Student: Which surface of the target does this binder cover? The target is an ester cyclase from Geodermatophilus, and its partner is a 63-residue minibinder.

Target: MSEAVFRAHIEQIWNDQDPAGIERFIARTYRGHDPAEPETIVGVDGYKEHFRVLTTAFPDMRITIEETLGVADRVTARWFVEATHRGDFGGIPPTGVRVRVQGISVVRIASRQLVEEHGITDALGLMRQLGVVPGTVRPPSILV

Starting binder: MSEEEFERNQFLFLSAYLLVKSGASDEVIEEVLGRMSPEYLRFMKRNYPEFFEKYFGRFPFFS

Structure prediction before any mutation:
């Protein structure tokens, strides 16, 4: 049940880029956290802004869900996104580069809506592919 | 272990970490950790002991 809700919100919001899915699947109390994001994504309005930023920078983005696991009211998912950098991304002008970025999300679902999300996105990998960070990599610190 | 097993265990481990961050109950976190390979858990404890202790040291299956 919760895994189906997670898959459906990815498909409608992100793969079909239908913003009506945001009203449908995102709770008014939604909070989204990712160490790569300096600020918590708050509510439906915050989610819409997040959607706008990403789809402007990566208008052809497509998310593939590789696996999910549901435990109680939580869903954890492993995914990757493929996209072309064709718009401004946090002040980085479009590079035209095709990127593939992996991530993991844990969501809490209530009343068929996402209430809270904690994610890890390979943001360093994205920046390298865009050519913003040197190719030489120091060993990554595992969060904190 | 196979590439597929490694990827699944990495997913479960990071999922358990994110479940901690999300304030999930210990029962939920233990359910996810319990699906993992003991070999993978030993590897993570050996190679990232401070991270492991901080987030998972309270769970009895590591004794």
């Amino acid at each position: 049940m919760s895994e189906a809700v997670f898959r459906a919100h990815i498909e409608q919001i992100w793969n079909d880029q239908d913003p009506a899915g945001i009203e449908r699947f995102i709770a008014r109390t939604y909070r989204g956290h990712d160490p790569a994001e300096p600020e918590t994504i708050v509510g439906v309005d915050g989610y819409k802004e997040h959607f706008r930023v990403l789809t402007t920078a990566f208008p052809d983005m497509r998310i593939t869900i590789e696996e999910t696991l549901g435990v109680a009211d939580r869903v954890t998912a492993r995914w990757f996104v493929e996209a072309t950098h064709r718009g401004d991304f946090g002040g980085i002008p479009p590079t035209g580069v095709r990127v593939r970025v992996q991530g993991i999300s844990v969501v809490r679902i209530a009343s068929r809506q996402l209430v809270e999300e904690h994610g890890i996105t390979d943001a360093l990998g994205l920046m390298r592919q865009l050519g913003v960070v040197p190719g030489t990599v120091r060993p990554p610190s595992i969060l904190v | 272990m196979s590439e597929e097993e490694f990827e699944r265990n990495q997913f479960l481990f990071l999922s358990a970490y994110l479940l901690v961050k999300s304030g999930a109950s210990d029962e939920v976190i233990e359910e996810v950790l319990g699906r993992m390979s003991p070999e993978y858990l030993r590897f993570m404890k050996r190679n990232y002991p401070e991270f492991f202790e901080k987030y998972f040291g309270r769970f009895p299956f590591f004794s």

Tutor: It covers a face of β-strands, where the target's nonpolar L69, V71, I104, V106 and I120 lie among polar residues such as E67, R74, T76 and R78. The binder's first helix lays F11, L14, S15, L18 and L19 across this face, while its second helix meets L69 and V71. All structures and effects on binding here are computed, not measured.

Student: Is the F11W version a better binder than our reference, the starting design?

Tutor: Yes, F11W is predicted to bind better. Tryptophan keeps phenylalanine's contacts with target E67, T68, T76, A77, R78 and I104, and also reaches L69. It adds hydrogen bonds to T76 and the A77 backbone. The broader ring and its NH donor probably outweigh two losses: binder Y17's contact with target I120, and binder S22's backbone hydrogen bond to target R74. This design becomes the reference.

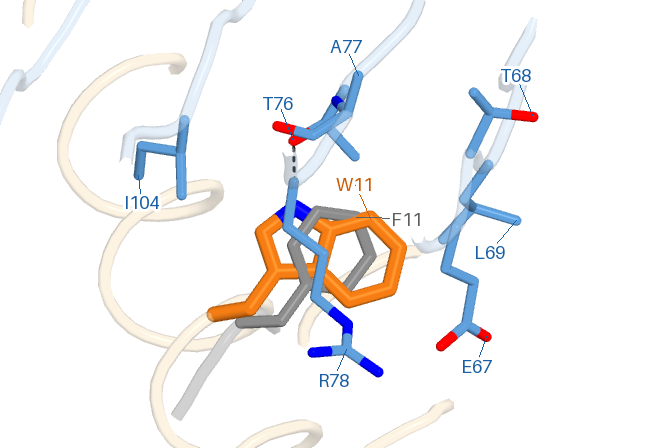
F11W beside target T76, A77 and I104, with the old side chain gray, the new one orange and target residues blue. In every panel, a dashed line is a polar contact in that particular model; some don't hold up in repeat predictions, and the text doesn't count them.

Student: Suppose V28A is introduced. What happens to binding?

Tutor: Little change is predicted. Valine, in the second helix, rests against target V71 and R74, whereas alanine only grazes V71. Binder S22 regains its backbone hydrogen bond to R74, perhaps compensating. The reference keeps valine.

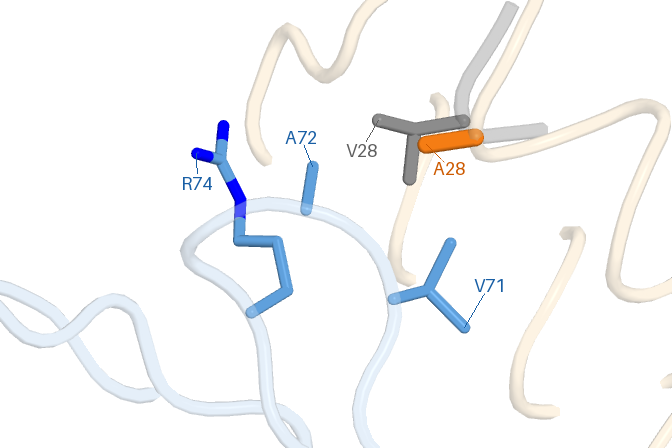
V28A with target V71, A72 and R74.

Student: Before I order E7R, does it hurt binding?

Tutor: No, it is essentially neutral in the model and is not kept. This first-helix glutamate hardly meets target R78. Arginine forms a salt bridge with target E66, and binder E4 gains one with R78, but R7 also approaches R78's positive charge. Attraction and repulsion may cancel.

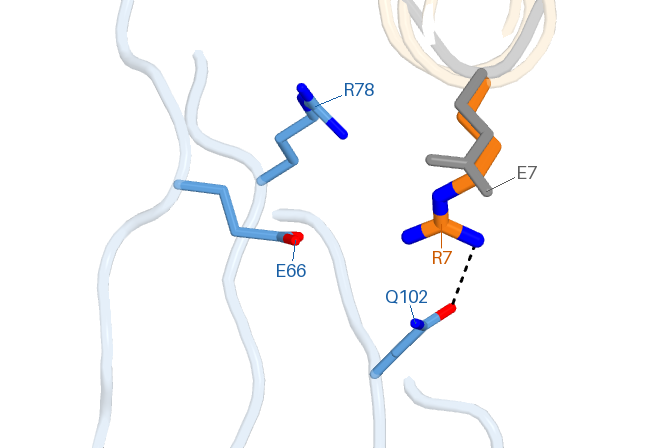
E7R with target E66, R78 and Q102.

Student: Following E27D+E30L+R42E, how does the binder compare with the reference?

Tutor: It is expected to bind comparably. These positions in the second and third helices make no lasting target contact before or after, which may explain the tolerance. The reference stands.

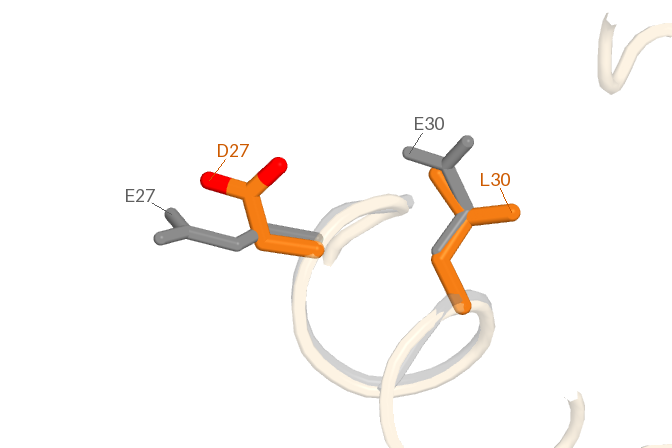
E27D+E30L, with no target residue close enough to draw.

Student: Should F62A count as a gain-of-binding variant?

Tutor: No, its computed effect is neutral, so F62 stays. Neither the ring nor the methyl replacing it engages the target steadily from the binder's tail.

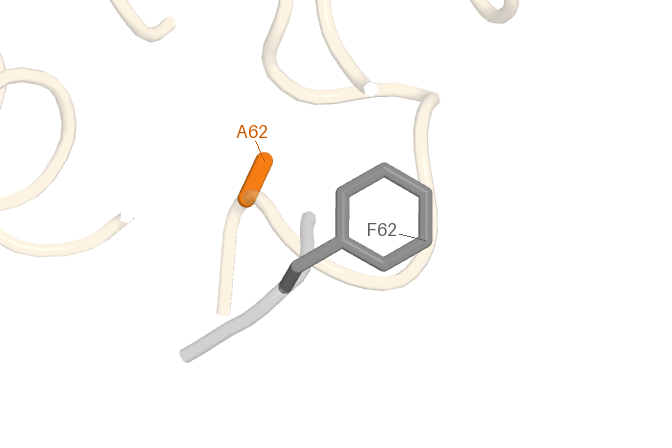
F62A, with the old binder laid onto the new pose and no target residue within drawing range.

Student: Does R35K make a better binder than the reference?

Tutor: No, they are predicted to be on par. Both side chains lean from the second helix onto target L69, presumably using their similar hydrocarbon stems. Arginine remains.

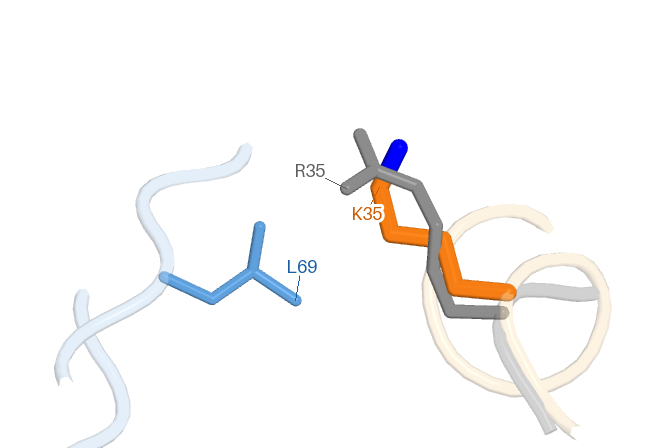
R35K with target L69.

Student: What would V28F do to binding?

Tutor: It is predicted to weaken it greatly and is dropped. The ring adds target L69 and G70 to valine's contacts with V71 and R74. Elsewhere, binder S22 leaves target H118, and binder E4 pairs with target R78 but nears the like-charged E66. The extra bulk may shift the binder's seating.

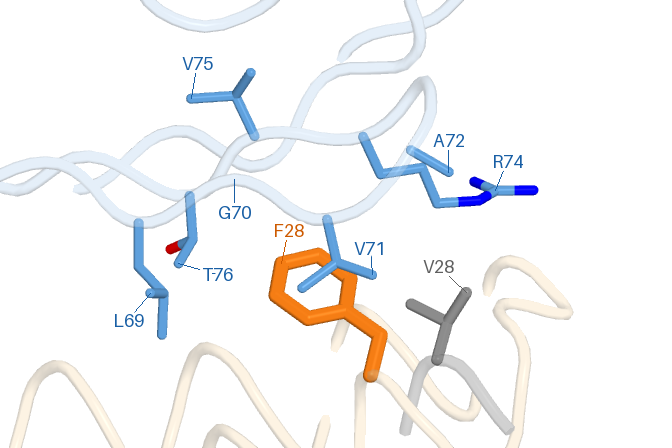
V28F with target L69, G70, V71 and R74.

Student: Would E7Y+Q10L+K21H hurt binding?

Tutor: Yes, modelled binding suffers, so these first-helix replacements are left out. Y7 lies more fully against target R78 than glutamate does, position 10 still lacks a stable partner, and H21, like lysine, only skims target H118. Binder L14 even gains contact with target I120. The contacts do not explain the decline.

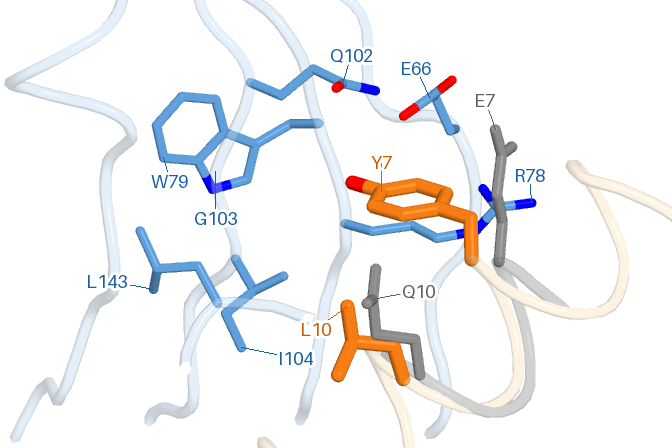
E7Y+Q10L with target E66, R78, Q102 and I104.

Student: How does E31N compare with the reference?

Tutor: Its predicted binding is comparable, and E31 stays. Both residues touch target V71 from the second helix, suggesting that this contact needs no negative charge.

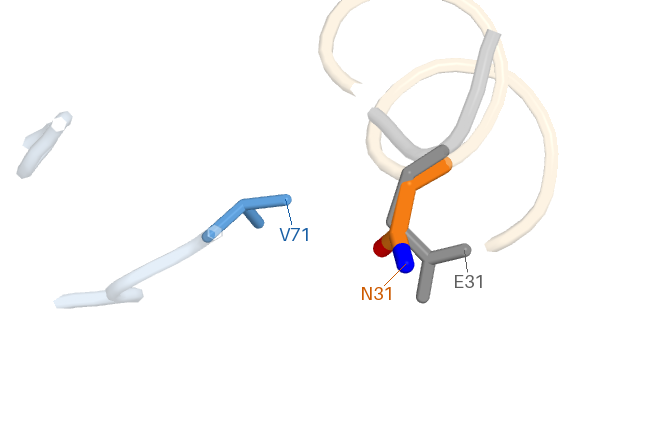
E31N with target V71.

Student: Does F43M qualify as a gain in binding?

Tutor: No, the prediction is neutral. Neither the aromatic ring nor the flexible methionine holds a target contact from the third helix. The reference is unchanged.

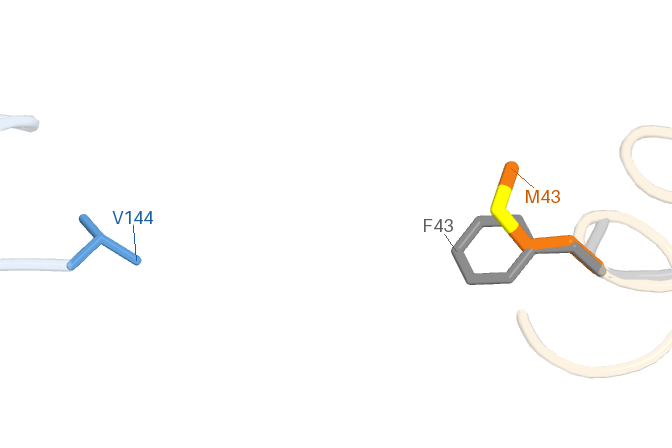
F43M with target V144.

Student: Is the W11Y+A24G+V28E design a better binder than the reference?

Tutor: No, it is predicted to be far poorer and is discarded. It has no reliable placement on the target, so its contacts are unknown. Tyrosine may not reproduce tryptophan's hydrogen bonds, glycine may loosen the loop near target R74, and glutamate may sit badly against nonpolar target V71. No single replacement can be blamed.

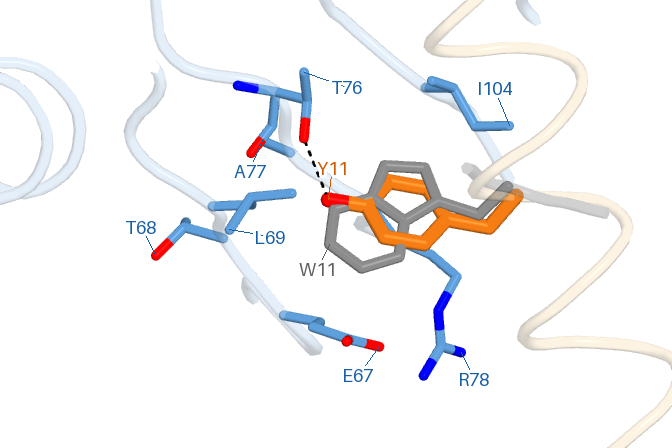
W11Y with target T76, A77, R78 and I104.

Student: Suppose E7R+L14R+I29V goes in. What happens to binding?

Tutor: It is expected to improve. R7 again bridges to target E66 while close to target R78, which pairs with binder E4. In the first helix, R14 keeps leucine's contact with target I104 and extends to I120; arginine's long stem can cover nonpolar surface while its charged tip stays in water. Position 29 has no steady contact either way. E7R alone is neutral, but the other two are not isolated, so the credit belongs to the set. All three join W11 in the new reference.

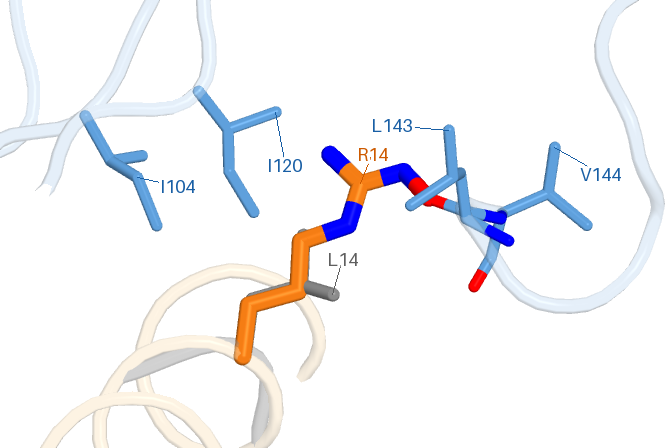
L14R with target I104, I120, L143 and V144.

Student: Before A24R goes on the order sheet, does it harm binding?

Tutor: Yes, predicted binding suffers badly, and A24 stays. This loop alanine just brushes target R74. Arginine reaches target E116 for a salt bridge but presses against positive R74 and R108. Binder S22 loses its hydrogen bond to R74, and binder R7 its bridge to target E66. Repulsion and crowding probably outweigh the new pairing.

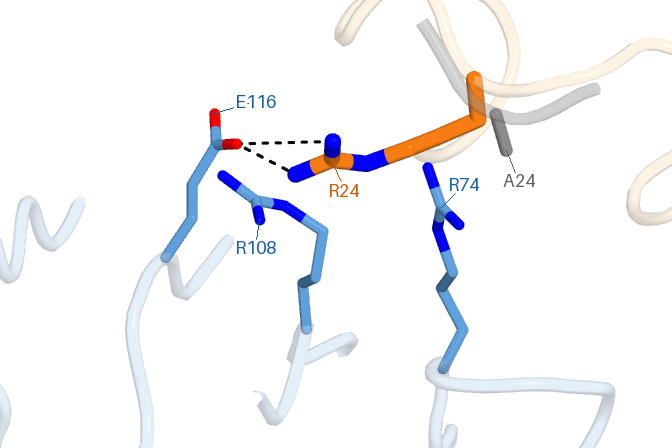
A24R with target R74, R108 and E116.

Student: After Y48H, how does binding compare with the reference?

Tutor: It is computed to be similar. Neither ring makes a persistent target contact from this binder loop, and tyrosine is retained.

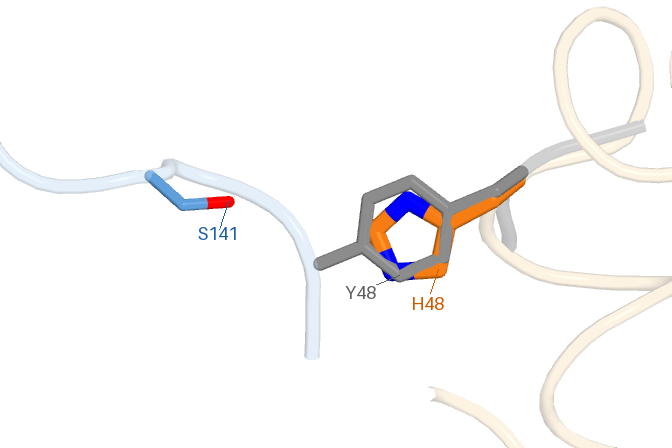
Y48H with target S141.

Student: Should R7L+R14I+S15A be considered a gain-of-binding variant?

Tutor: No, it shows a large predicted loss and is set aside. L7 gives up the bridge to target E66, I14 touches target I104 but no longer I120, and A15 meets target T76 without serine's hydrogen bond. Binder W11 also loses target T68 and L69, and binder E4 its bridge to target R78. These losses may add up, but their shares are unknown.

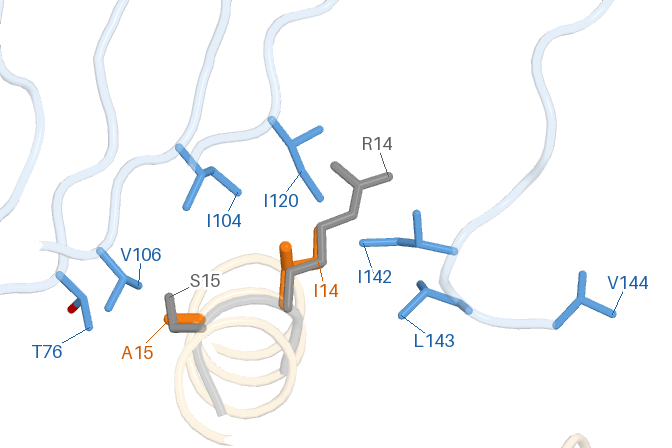
R14I+S15A with target T76, I104 and I120.

Student: Does S15Y+L18Q+V28M give a better binder than the reference?

Tutor: No, a much poorer one is predicted, with no trustworthy bound arrangement. Tyrosine replaces the small serine bonded to target T76, polar glutamine replaces the leucine covering target I104, V106, H118 and I120, and methionine lengthens binder position 28. Any of these could spoil the fit, and none is kept.

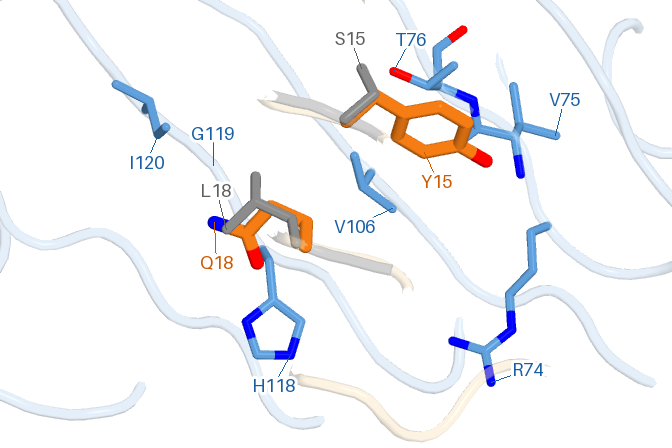
S15Y+L18Q laid onto the earlier design's pose, with target T76, V106, H118 and I120.

Student: If G23S is introduced, what becomes of binding?

Tutor: Hardly any change is expected. Glycine and serine both make only glancing contact with target R74 from the binder's loop, so the hydroxyl seems to add little. G23 remains.

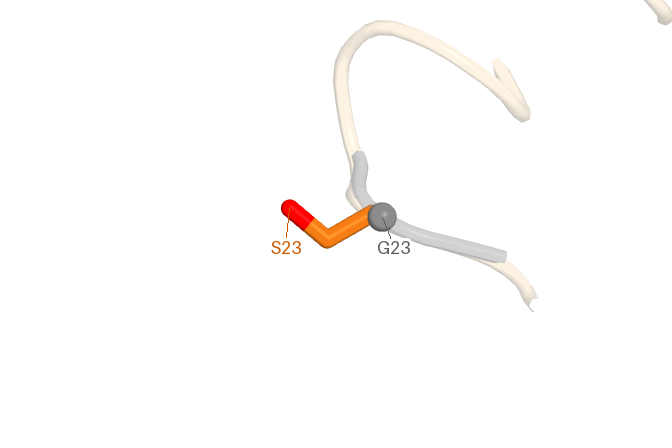
G23S, with no target residue near enough to show.

Student: Does V28L hurt binding?

Tutor: Yes, severely in the prediction, so valine stays. Leucine keeps contact with target V71 but loses R74, while binder E4 approaches the like-charged target E67 and binder Y48 meets target I142. Since alanine is tolerated and phenylalanine is not, I infer that side chains larger than valine displace the binder.

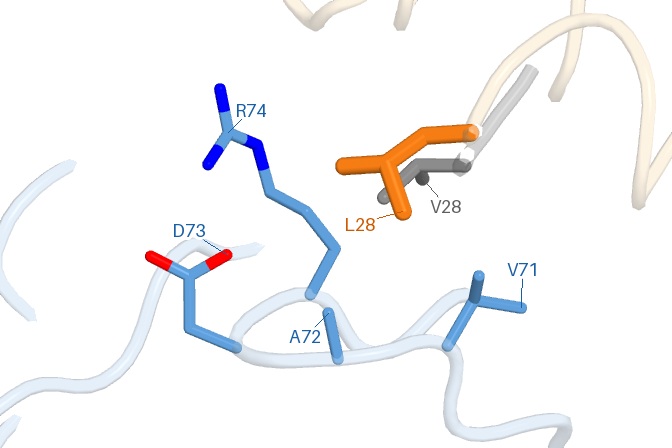
V28L with target V71, A72, D73 and R74.

Student: Which design comes out best overall?

Tutor: The one carrying E7R+F11W+L14R+I29V. It is predicted to bind far better than the start, with a confidently modelled interface.

Final binder: MSEEEFRRNQWLFRSAYLLVKSGASDEVVEEVLGRMSPEYLRFMKRNYPEFFEKYFGRFPFFS

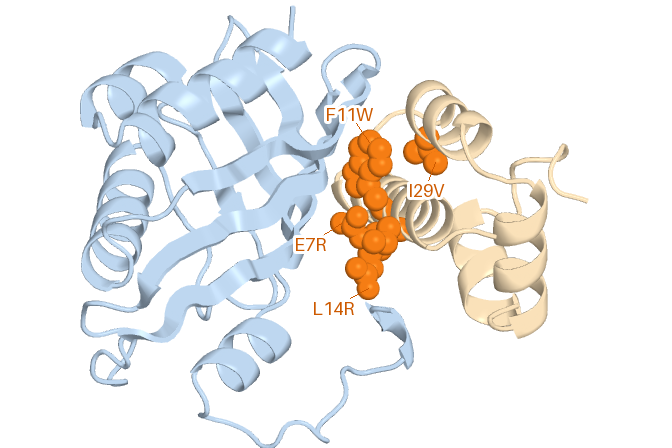
The final complex, with the target pale blue, the binder pale orange and the E7R+F11W+L14R+I29V side chains as orange spheres.

Student: What does this target want from a binder?

Tutor: The predictions favor a first helix seated closely on the strands, with tryptophan at binder position 11 providing broad packing and hydrogen bonds around target T76 and A77. The best design also has a small hydroxyl at 15 for T76, leucines at 18 and 19 around target V106, and serine at 22 for target R74, though none of these is tested alone. Arginines at 7 and 14, favored together with I29V, reach target E66 and the I104 and I120 patch respectively, while binder E4 and R8 pair with target R78 and E67.

The predictions also favor keeping binder position 28 small, as valine or alanine, against target V71. They argue against bulk there, against arginine at 24 beside target R74 and R108, and against stripping the polar groups from 7, 14 and 15 together. Replacements confined to positions away from the interface make little predicted difference.